A minibinder for the ATP-cone domain of NrdR

An exposed isoleucine on one target helix drew together hydrophobic side chains from distant parts of the starting binder, an 82-residue helical protein. Beside it sat an arginine, one of several basic residues around the site. The target was the ATP-cone domain of the transcriptional repressor NrdR from Delftia acidovorans. Nothing was measured at the bench: all structures and effects on binding were computed.

Target sequence: PAIVKKDGRRIEYERAKLLGSFKIALRKRPVSTEQIDAAIERIEERLRNLGEREVLSSRLGEMVMRELKLLDKVGYIRYASVYRSFEDVDD

Starting binder: MSIEEQLDAYLESMSPELVERIMKRIFASPEAGKKLGEVPKGVKNLFDKFAKGSEEAYKQIEALYKVFLELMKETLKEIEAE

Predicted starting complex, target first:
């Protein structure tokens, strides 16, 4: 699906970008690649089940935060710090 | 210690329940959002560019972590004073 940013820009969903976000958030954390891949698969399944051609980036960000909270509290906070700033300020 | 390491150590000292209490307050605070928004923004698609090796993205992420760590410490003091 297309990911719609707060400023109205549209970008295509890319698994590699999502994986990069998890890797940054979980840098040096004891979370396996298998755990990360499973979290991404759950997000992708949710996106498929919604059936929507466009998804707000904030909605995707909330999905990521939910998965990170289950995986590792440090990764969750790292991601949340960027997410909070992104929500309040235009790129 | 890097800012990333400082943040990790701070969070490891706290229970998940306390971290969640702190996070709920930060997310509800317009003042916290303003402080995070005051971090210089020269880099769009921050995480994507960091994944591709951008040093500017790395420095911006560290600046955000630094502000967030201070917000967490301030919020914890408020909780402890109640």
């Amino acid at each position: 699906p297309a990911i719609v940013k707060k400023d109205g820009r549209r970008i295509e969903y890319e698994r590699a970008k999502l994986l990069g976000s998890f890797k940054i958030a979980l840098r040096k954390r004891p979370v396996s690649t298998e755990q990360i891949d499973a979290a991404i698969e759950r997000i992708e399944e949710r996106l498929r089940n919604l059936g929507e051609r466009e998804v707000l980036s904030s909605r995707l960000g909330e999905m990521v935060m939910r998965e990170l909270k289950l995986l590792d509290k440090v990764g969750y906070i790292r991601y949340a710090s960027v997410y909070r700033s992104f929500e309040d300020v235009d790129d | 210690m890097s800012i990333e390491e400082q943040l990790d150590a701070y969070l490891e000292s706290m229970s998940p329940e306390l971290v969640e209490r702190i996070m709920k307050r930060i997310f509800a605070s317009p003042e916290a959002g303003k402080k995070l928004g005051e971090v210089p923004k020269g880099v769009k698609n921050l995480f994507d560019k960091f994944a591709k090796g951008s040093e500017e993205a790395y420095k911006q992420i560290e600046a955000l972590y630094k502000v967030f760590l201070e917000l967490m410490k301030e919020t914890l003091k408020e909780i402890e004073a109640e």

That isoleucine, target Ile77, met binder Leu11, Val19, Met23, Phe68 and Met72. On the binder's first helix, Glu4, Asp8 and Glu12 formed salt bridges with target Arg27, Arg78 and Arg29, respectively. Each variant was made from the best design so far and compared with it, and its replacements were carried forward only where stated.

The first variant, F27W, was predicted to bind about as well as the start. On the binder's second helix, tryptophan lay against target Met65, Ala80, Tyr83 and Arg84 just as phenylalanine had, and the backbone hydrogen bond to Arg84 remained. The larger ring fitted but found no new partner.

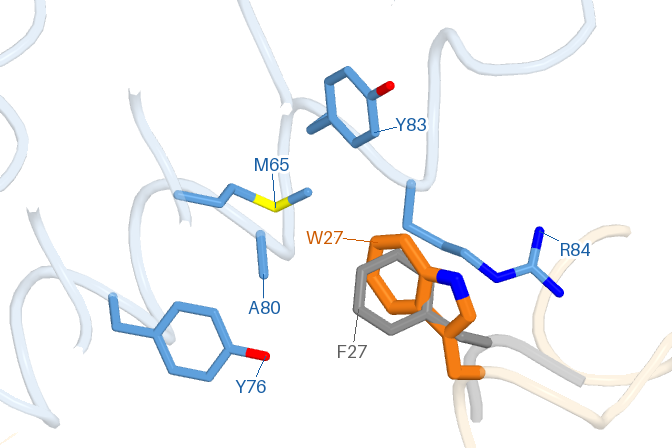
F27W, with the old side chain in gray, the new one in orange, and target Met65, Tyr76, Ala80, Tyr83 and Arg84 in blue. These views use one predicted model apiece and draw its polar contacts as dashes; only those that persist from model to model count as bonds in the text.

With L11N and F27D, the modelled interaction got weaker. Binder Leu11 had covered target Val74 and Ile77, and Phe27 the patch around Ala80. The variant could not be placed reliably, so its contacts were unknown. Polar groups are costly to bury against nonpolar surfaces, which may have mattered at either position.

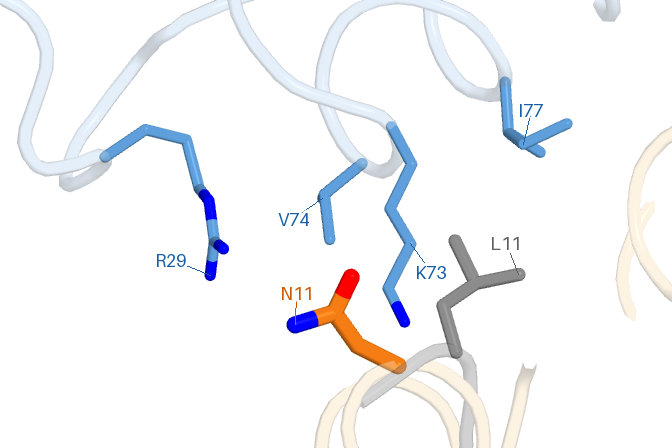
L11N laid onto the earlier design's pose, near target Arg29, Lys73, Val74 and Ile77.

I61K was expected to reduce affinity. Ile61, on the binder's fifth helix, had no lasting contact with the target, and the variant had no dependable bound arrangement. Contacts did not explain the result, though a charge here may have disturbed the binder's own packing.

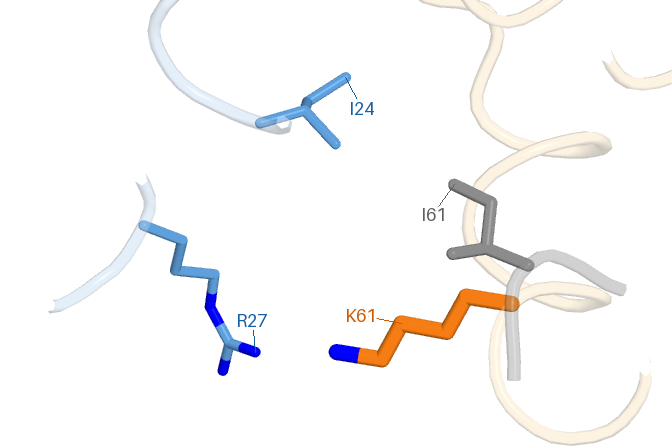
I61K laid onto the earlier design's pose, with target Ile24 and Arg27.

D48E left predicted affinity essentially unchanged. Asp48, on the binder's fourth helix, had made no consistent contact, while the longer glutamate approached the like charge of target Glu14. Elsewhere, binder Leu46 reached target Phe86, but Leu11 lost its backbone hydrogen bond to target Lys73 and Phe27 left target Tyr83.

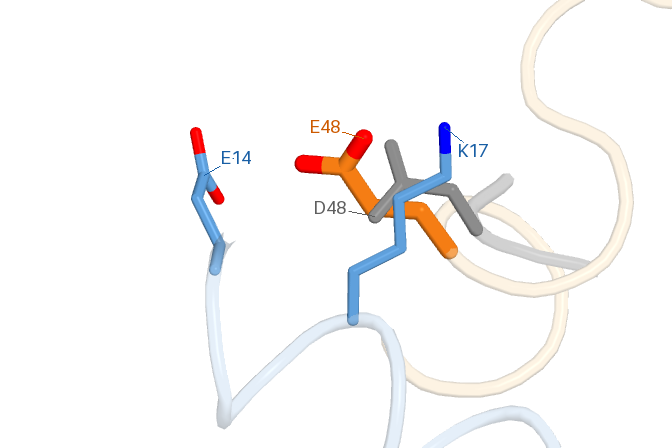
D48E beside target Glu14 and Lys17.

L11V was expected to enhance affinity, and this variant became the best design so far. On the first helix, valine kept leucine's contacts with target Val74 and Ile77, and rested against Lys73 in place of the backbone hydrogen bond. Binder Glu12 also settled against target Val74, and binder Glu20 against target Lys69. A shorter hydrophobic side chain probably let the surfaces fit more closely.

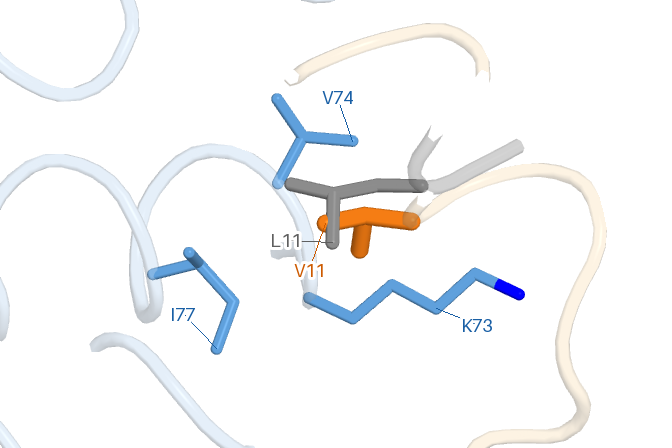
L11V with target Lys73, Val74 and Ile77.

Combining F27K and F47W made no clear difference to the modelled interaction. Binder Lys27 gave up target Met65, Ala80 and Arg84 and only grazed Phe86, while binder Ser29 lost its backbone hydrogen bond to Arg84. On the fourth helix, Trp47 retained target Ile24, Tyr79 and Val82 and traded Ser21 for Ala25 and Arg78. Gains at one position may have offset losses at the other.

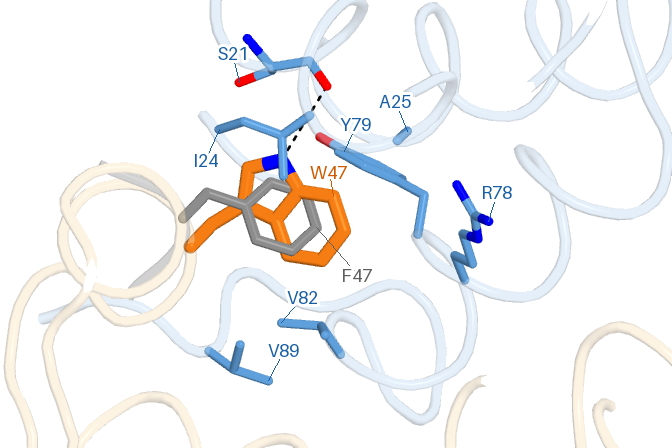
F47W among target Ser21, Ile24, Ala25, Arg78, Tyr79 and Val82.

A variant carrying G33Y, F47A and F50D was expected to be a comparable binder. Both phenylalanines had leaned on target Ile24. Afterwards, binder Ala47 touched target Phe86 instead, and Asp50 had no regular partner. On the third helix, where glycine had merely brushed target Arg84, Tyr33 lay against target Val89 and hydrogen-bonded to its backbone, perhaps compensating for the missing rings.

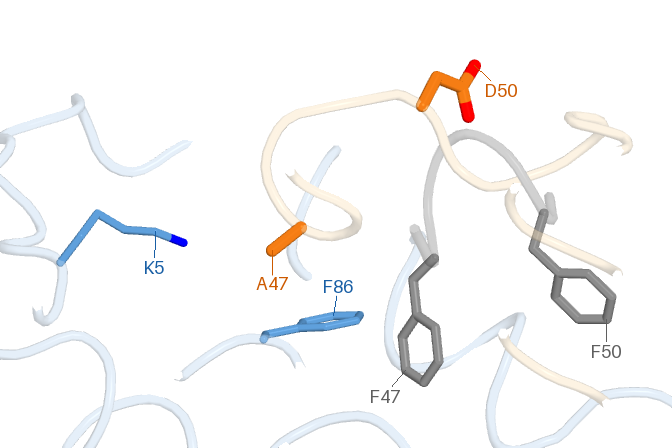
F47A and F50D, with the old binder laid onto the new pose and target Lys5 and Phe86 shown.

The E12Y variant was predicted to bind worse. Tyrosine lay along target Arg29, Lys73 and Val74, but offered Arg29 a hydrogen bond where glutamate had formed a salt bridge. Binder Glu20 also fitted less closely against target Lys69. At this basic edge of the site, a well-placed negative charge seemed worth more than aromatic surface.

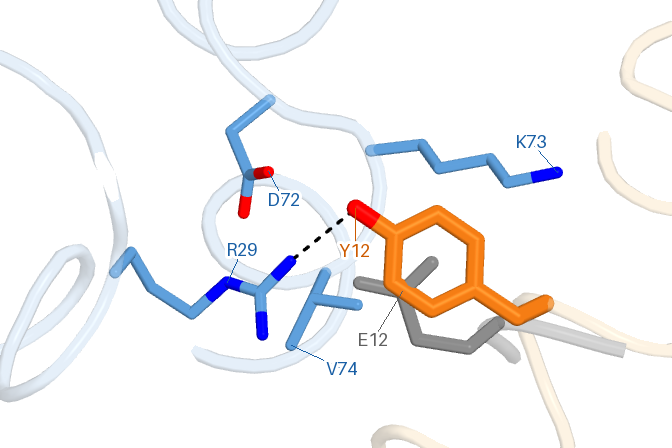
E12Y with target Arg29, Asp72, Lys73 and Val74.

The modelled interaction got much weaker with E12D, F47V and Y65D. Binder Asp12, still acidic but shorter, lost the bridge to target Arg29, and Val47 held only target Ile24. On the fifth helix, Asp65 formed a salt bridge with target Arg78, against which tyrosine had rested. The whole binder shifted, its Glu4 and Asp8 leaving their bridges to target Arg27 and Arg78 for Arg29. New charge pairs evidently did not make up for the disruption.

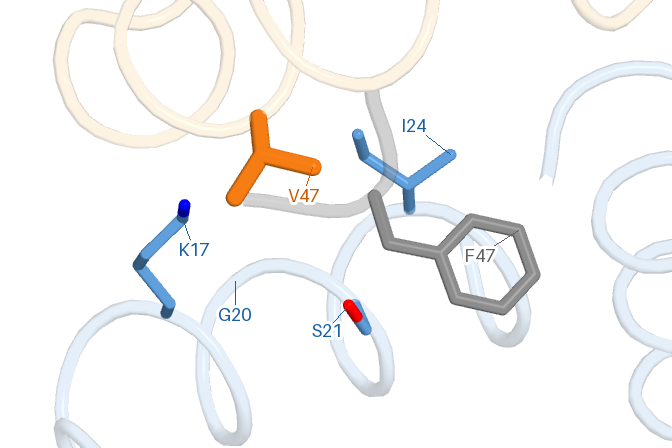
F47V, with the old binder laid onto the new pose, near target Lys17, Gly20, Ser21 and Ile24.

N45M had little effect on predicted binding. The asparagine, in a binder loop, had skimmed target Asp90 and Asp91. Methionine made fuller contact with Asp90, and their backbones hydrogen-bonded, while binder Glu20 eased away from target Lys69. Added contact at the rim brought no net benefit.

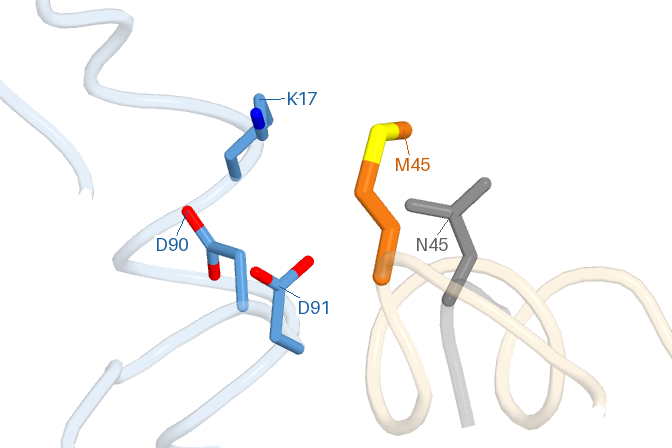
N45M near target Lys17, Asp90 and Asp91.

Together, I26W and Y65W were expected to reduce affinity sharply. On the second helix, Trp26 pressed against target Arg84, which isoleucine had hardly reached. Binder Trp65 stayed against target Arg78 and added a hydrogen bond to Ser81. These apparent gains did not explain the outcome, although the bulky rings may have strained the binder.

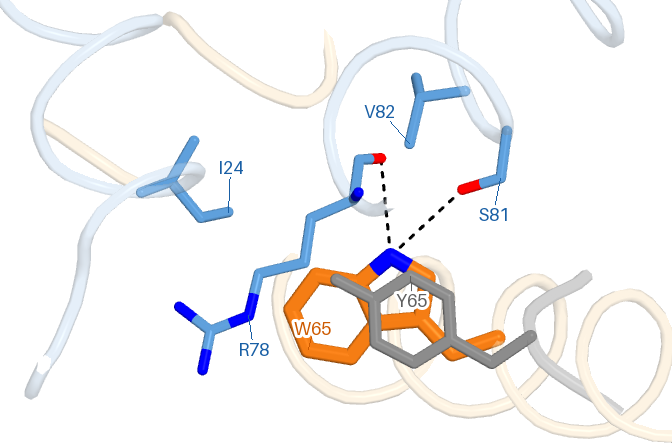
Y65W with target Ile24, Arg78, Ser81 and Val82.

The variant with S29W and F50A was expected to be a stronger binder, and both replacements joined L11V in the best design so far. In a binder loop, Trp29 kept serine's backbone hydrogen bond to target Arg84. Binder Ala50 still touched target Ile24 but no longer Arg27. New salt bridges joined binder Glu4 to target Arg78 and binder Asp8 to target Arg29, and binder Phe27 regained its backbone bond to Arg84. The benefit may have come from these indirect adjustments, and neither replacement could be credited alone.

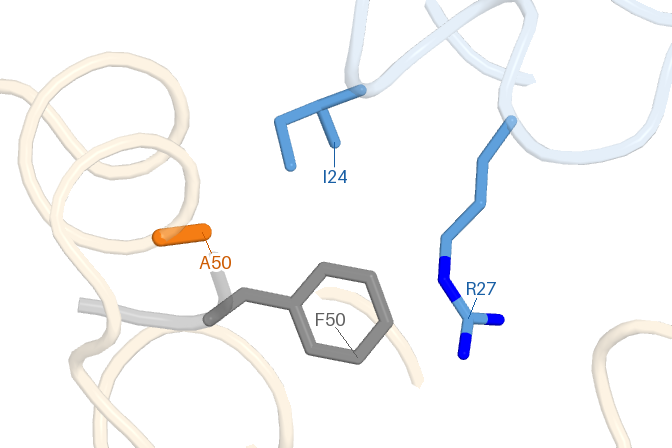
F50A beside target Ile24 and Arg27.

V11Y with Y65D gave a variant predicted to bind far worse. Binder Val11 had nestled among target Lys73, Val74 and Ile77, and Tyr65 against target Arg78. No trustworthy placement emerged for the variant. Crowding at position 11, loss of the ring at position 65, or both could have been responsible.

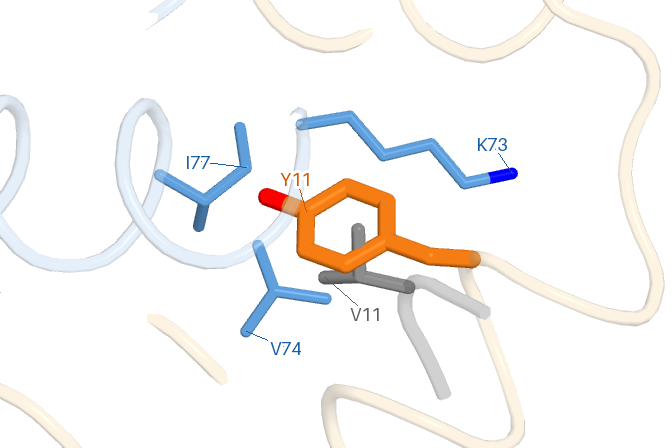
V11Y laid onto the earlier design's pose, with target Lys73, Val74 and Ile77.

Predicted affinity held roughly steady with W29N and F47I. Binder Asn29 lost the backbone bond to target Arg84, and Ile47 kept target Ser21 and Val82 while releasing Ile24 and Tyr79. Binder Phe27 also withdrew from target Met65 and Ala80. The contacts did not reveal why these losses cost so little.

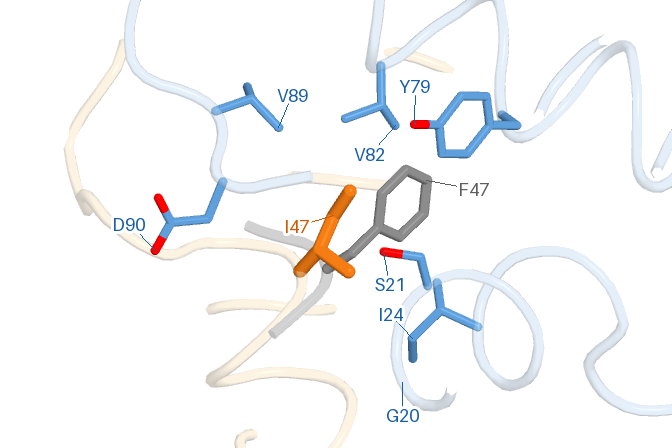
F47I among target Gly20, Ser21, Ile24, Tyr79 and Val82.

I26L, D48N and A51K together weakened the modelled interaction. Binder Leu26 met target Phe86, where isoleucine had brushed Arg84. Binder Asp48 had by now come to lie against target Lys17, which asparagine scarcely reached, and Lys51 kept target Ile24 but lost alanine's contact with Gly20. The recently gained salt bridges also disappeared. Removing an acid and adding a base near Lys17 may have been unfavorable.

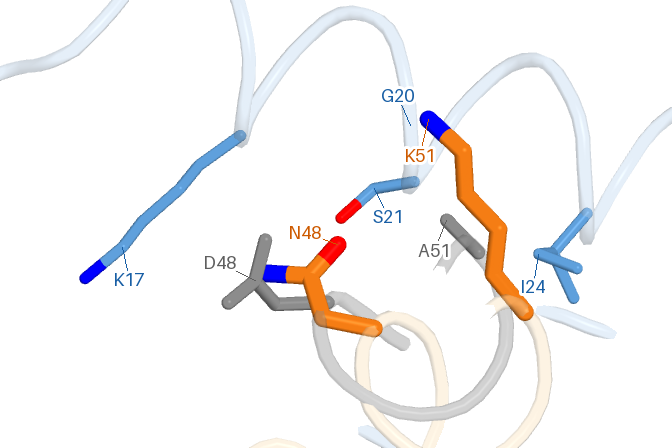
A51K and D48N with target Lys17, Gly20, Ser21 and Ile24.

With M14L, F27W and F47L, the design was predicted to bind better, and all three replacements were kept. In a binder loop, Leu14 preserved the backbone bond to target Lys73. Binder Trp27 covered the same patch as phenylalanine without the backbone bond to target Arg84, and Leu47 retained target Ser21, Ile24, Tyr79 and Val82. No new partner explained the gain. F27W alone had been neutral earlier, so the leucines or the combination may have improved the fit.

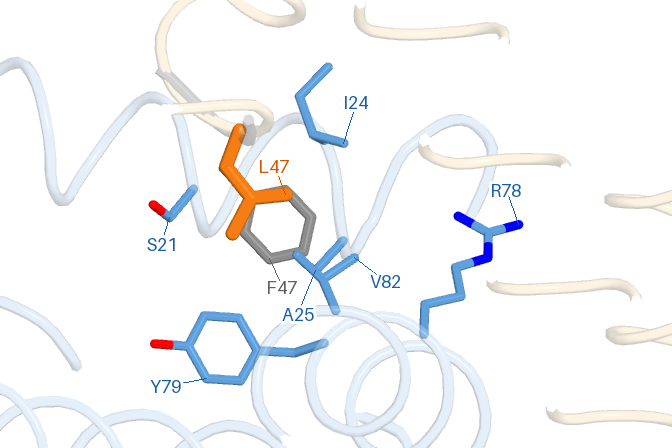
F47L among target Ser21, Ile24, Ala25, Arg78, Tyr79 and Val82.

That variant was the best overall, carrying L11V, M14L, F27W, S29W, F47L and F50A. It was predicted to bind far better than the start, and its interface was modelled with confidence.

Final binder: MSIEEQLDAYVESLSPELVERIMKRIWAWPEAGKKLGEVPKGVKNLLDKAAKGSEEAYKQIEALYKVFLELMKETLKEIEAE

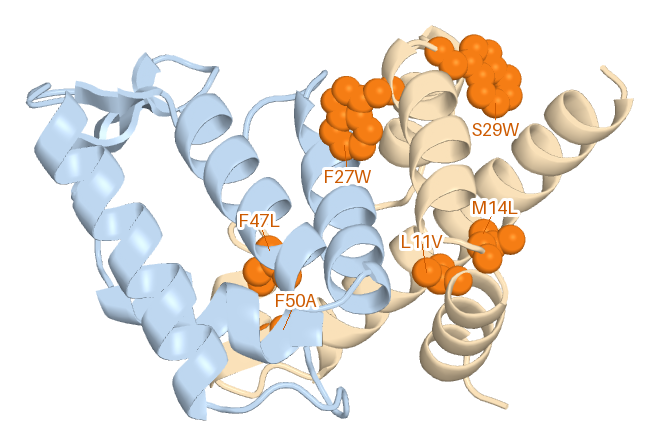
The final complex, with the target in pale blue, the binder in pale orange, and side chains that differ from the start as orange spheres.

Overall, the predictions favored a hydrophobic center bordered by acids. Binder Leu7, Val11, Val19, Met23, Phe68 and Met72 surrounded target Ile77, with compact valine the best residue tried at position 11. Binder Glu4, Asp8 and Glu12 matched the cluster of target Arg27, Arg29 and Arg78, and position 12 appeared to need both the charge and the reach of glutamate. An aromatic ring at binder position 27 suited the patch around target Ala80, and leucine at 47 suited the surface between target Ile24 and Val82, although both positions tolerated other residues in some combinations.

The predictions disfavored tyrosine at binder position 12 and lysine at 61, each tested alone. Less directly, they argued against asparagine or tyrosine at 11 and added positive charge near target Lys17. They also favored keeping binder Tyr65 against target Arg78: it was never replaced alone, but every variant without it was expected to be a much weaker binder.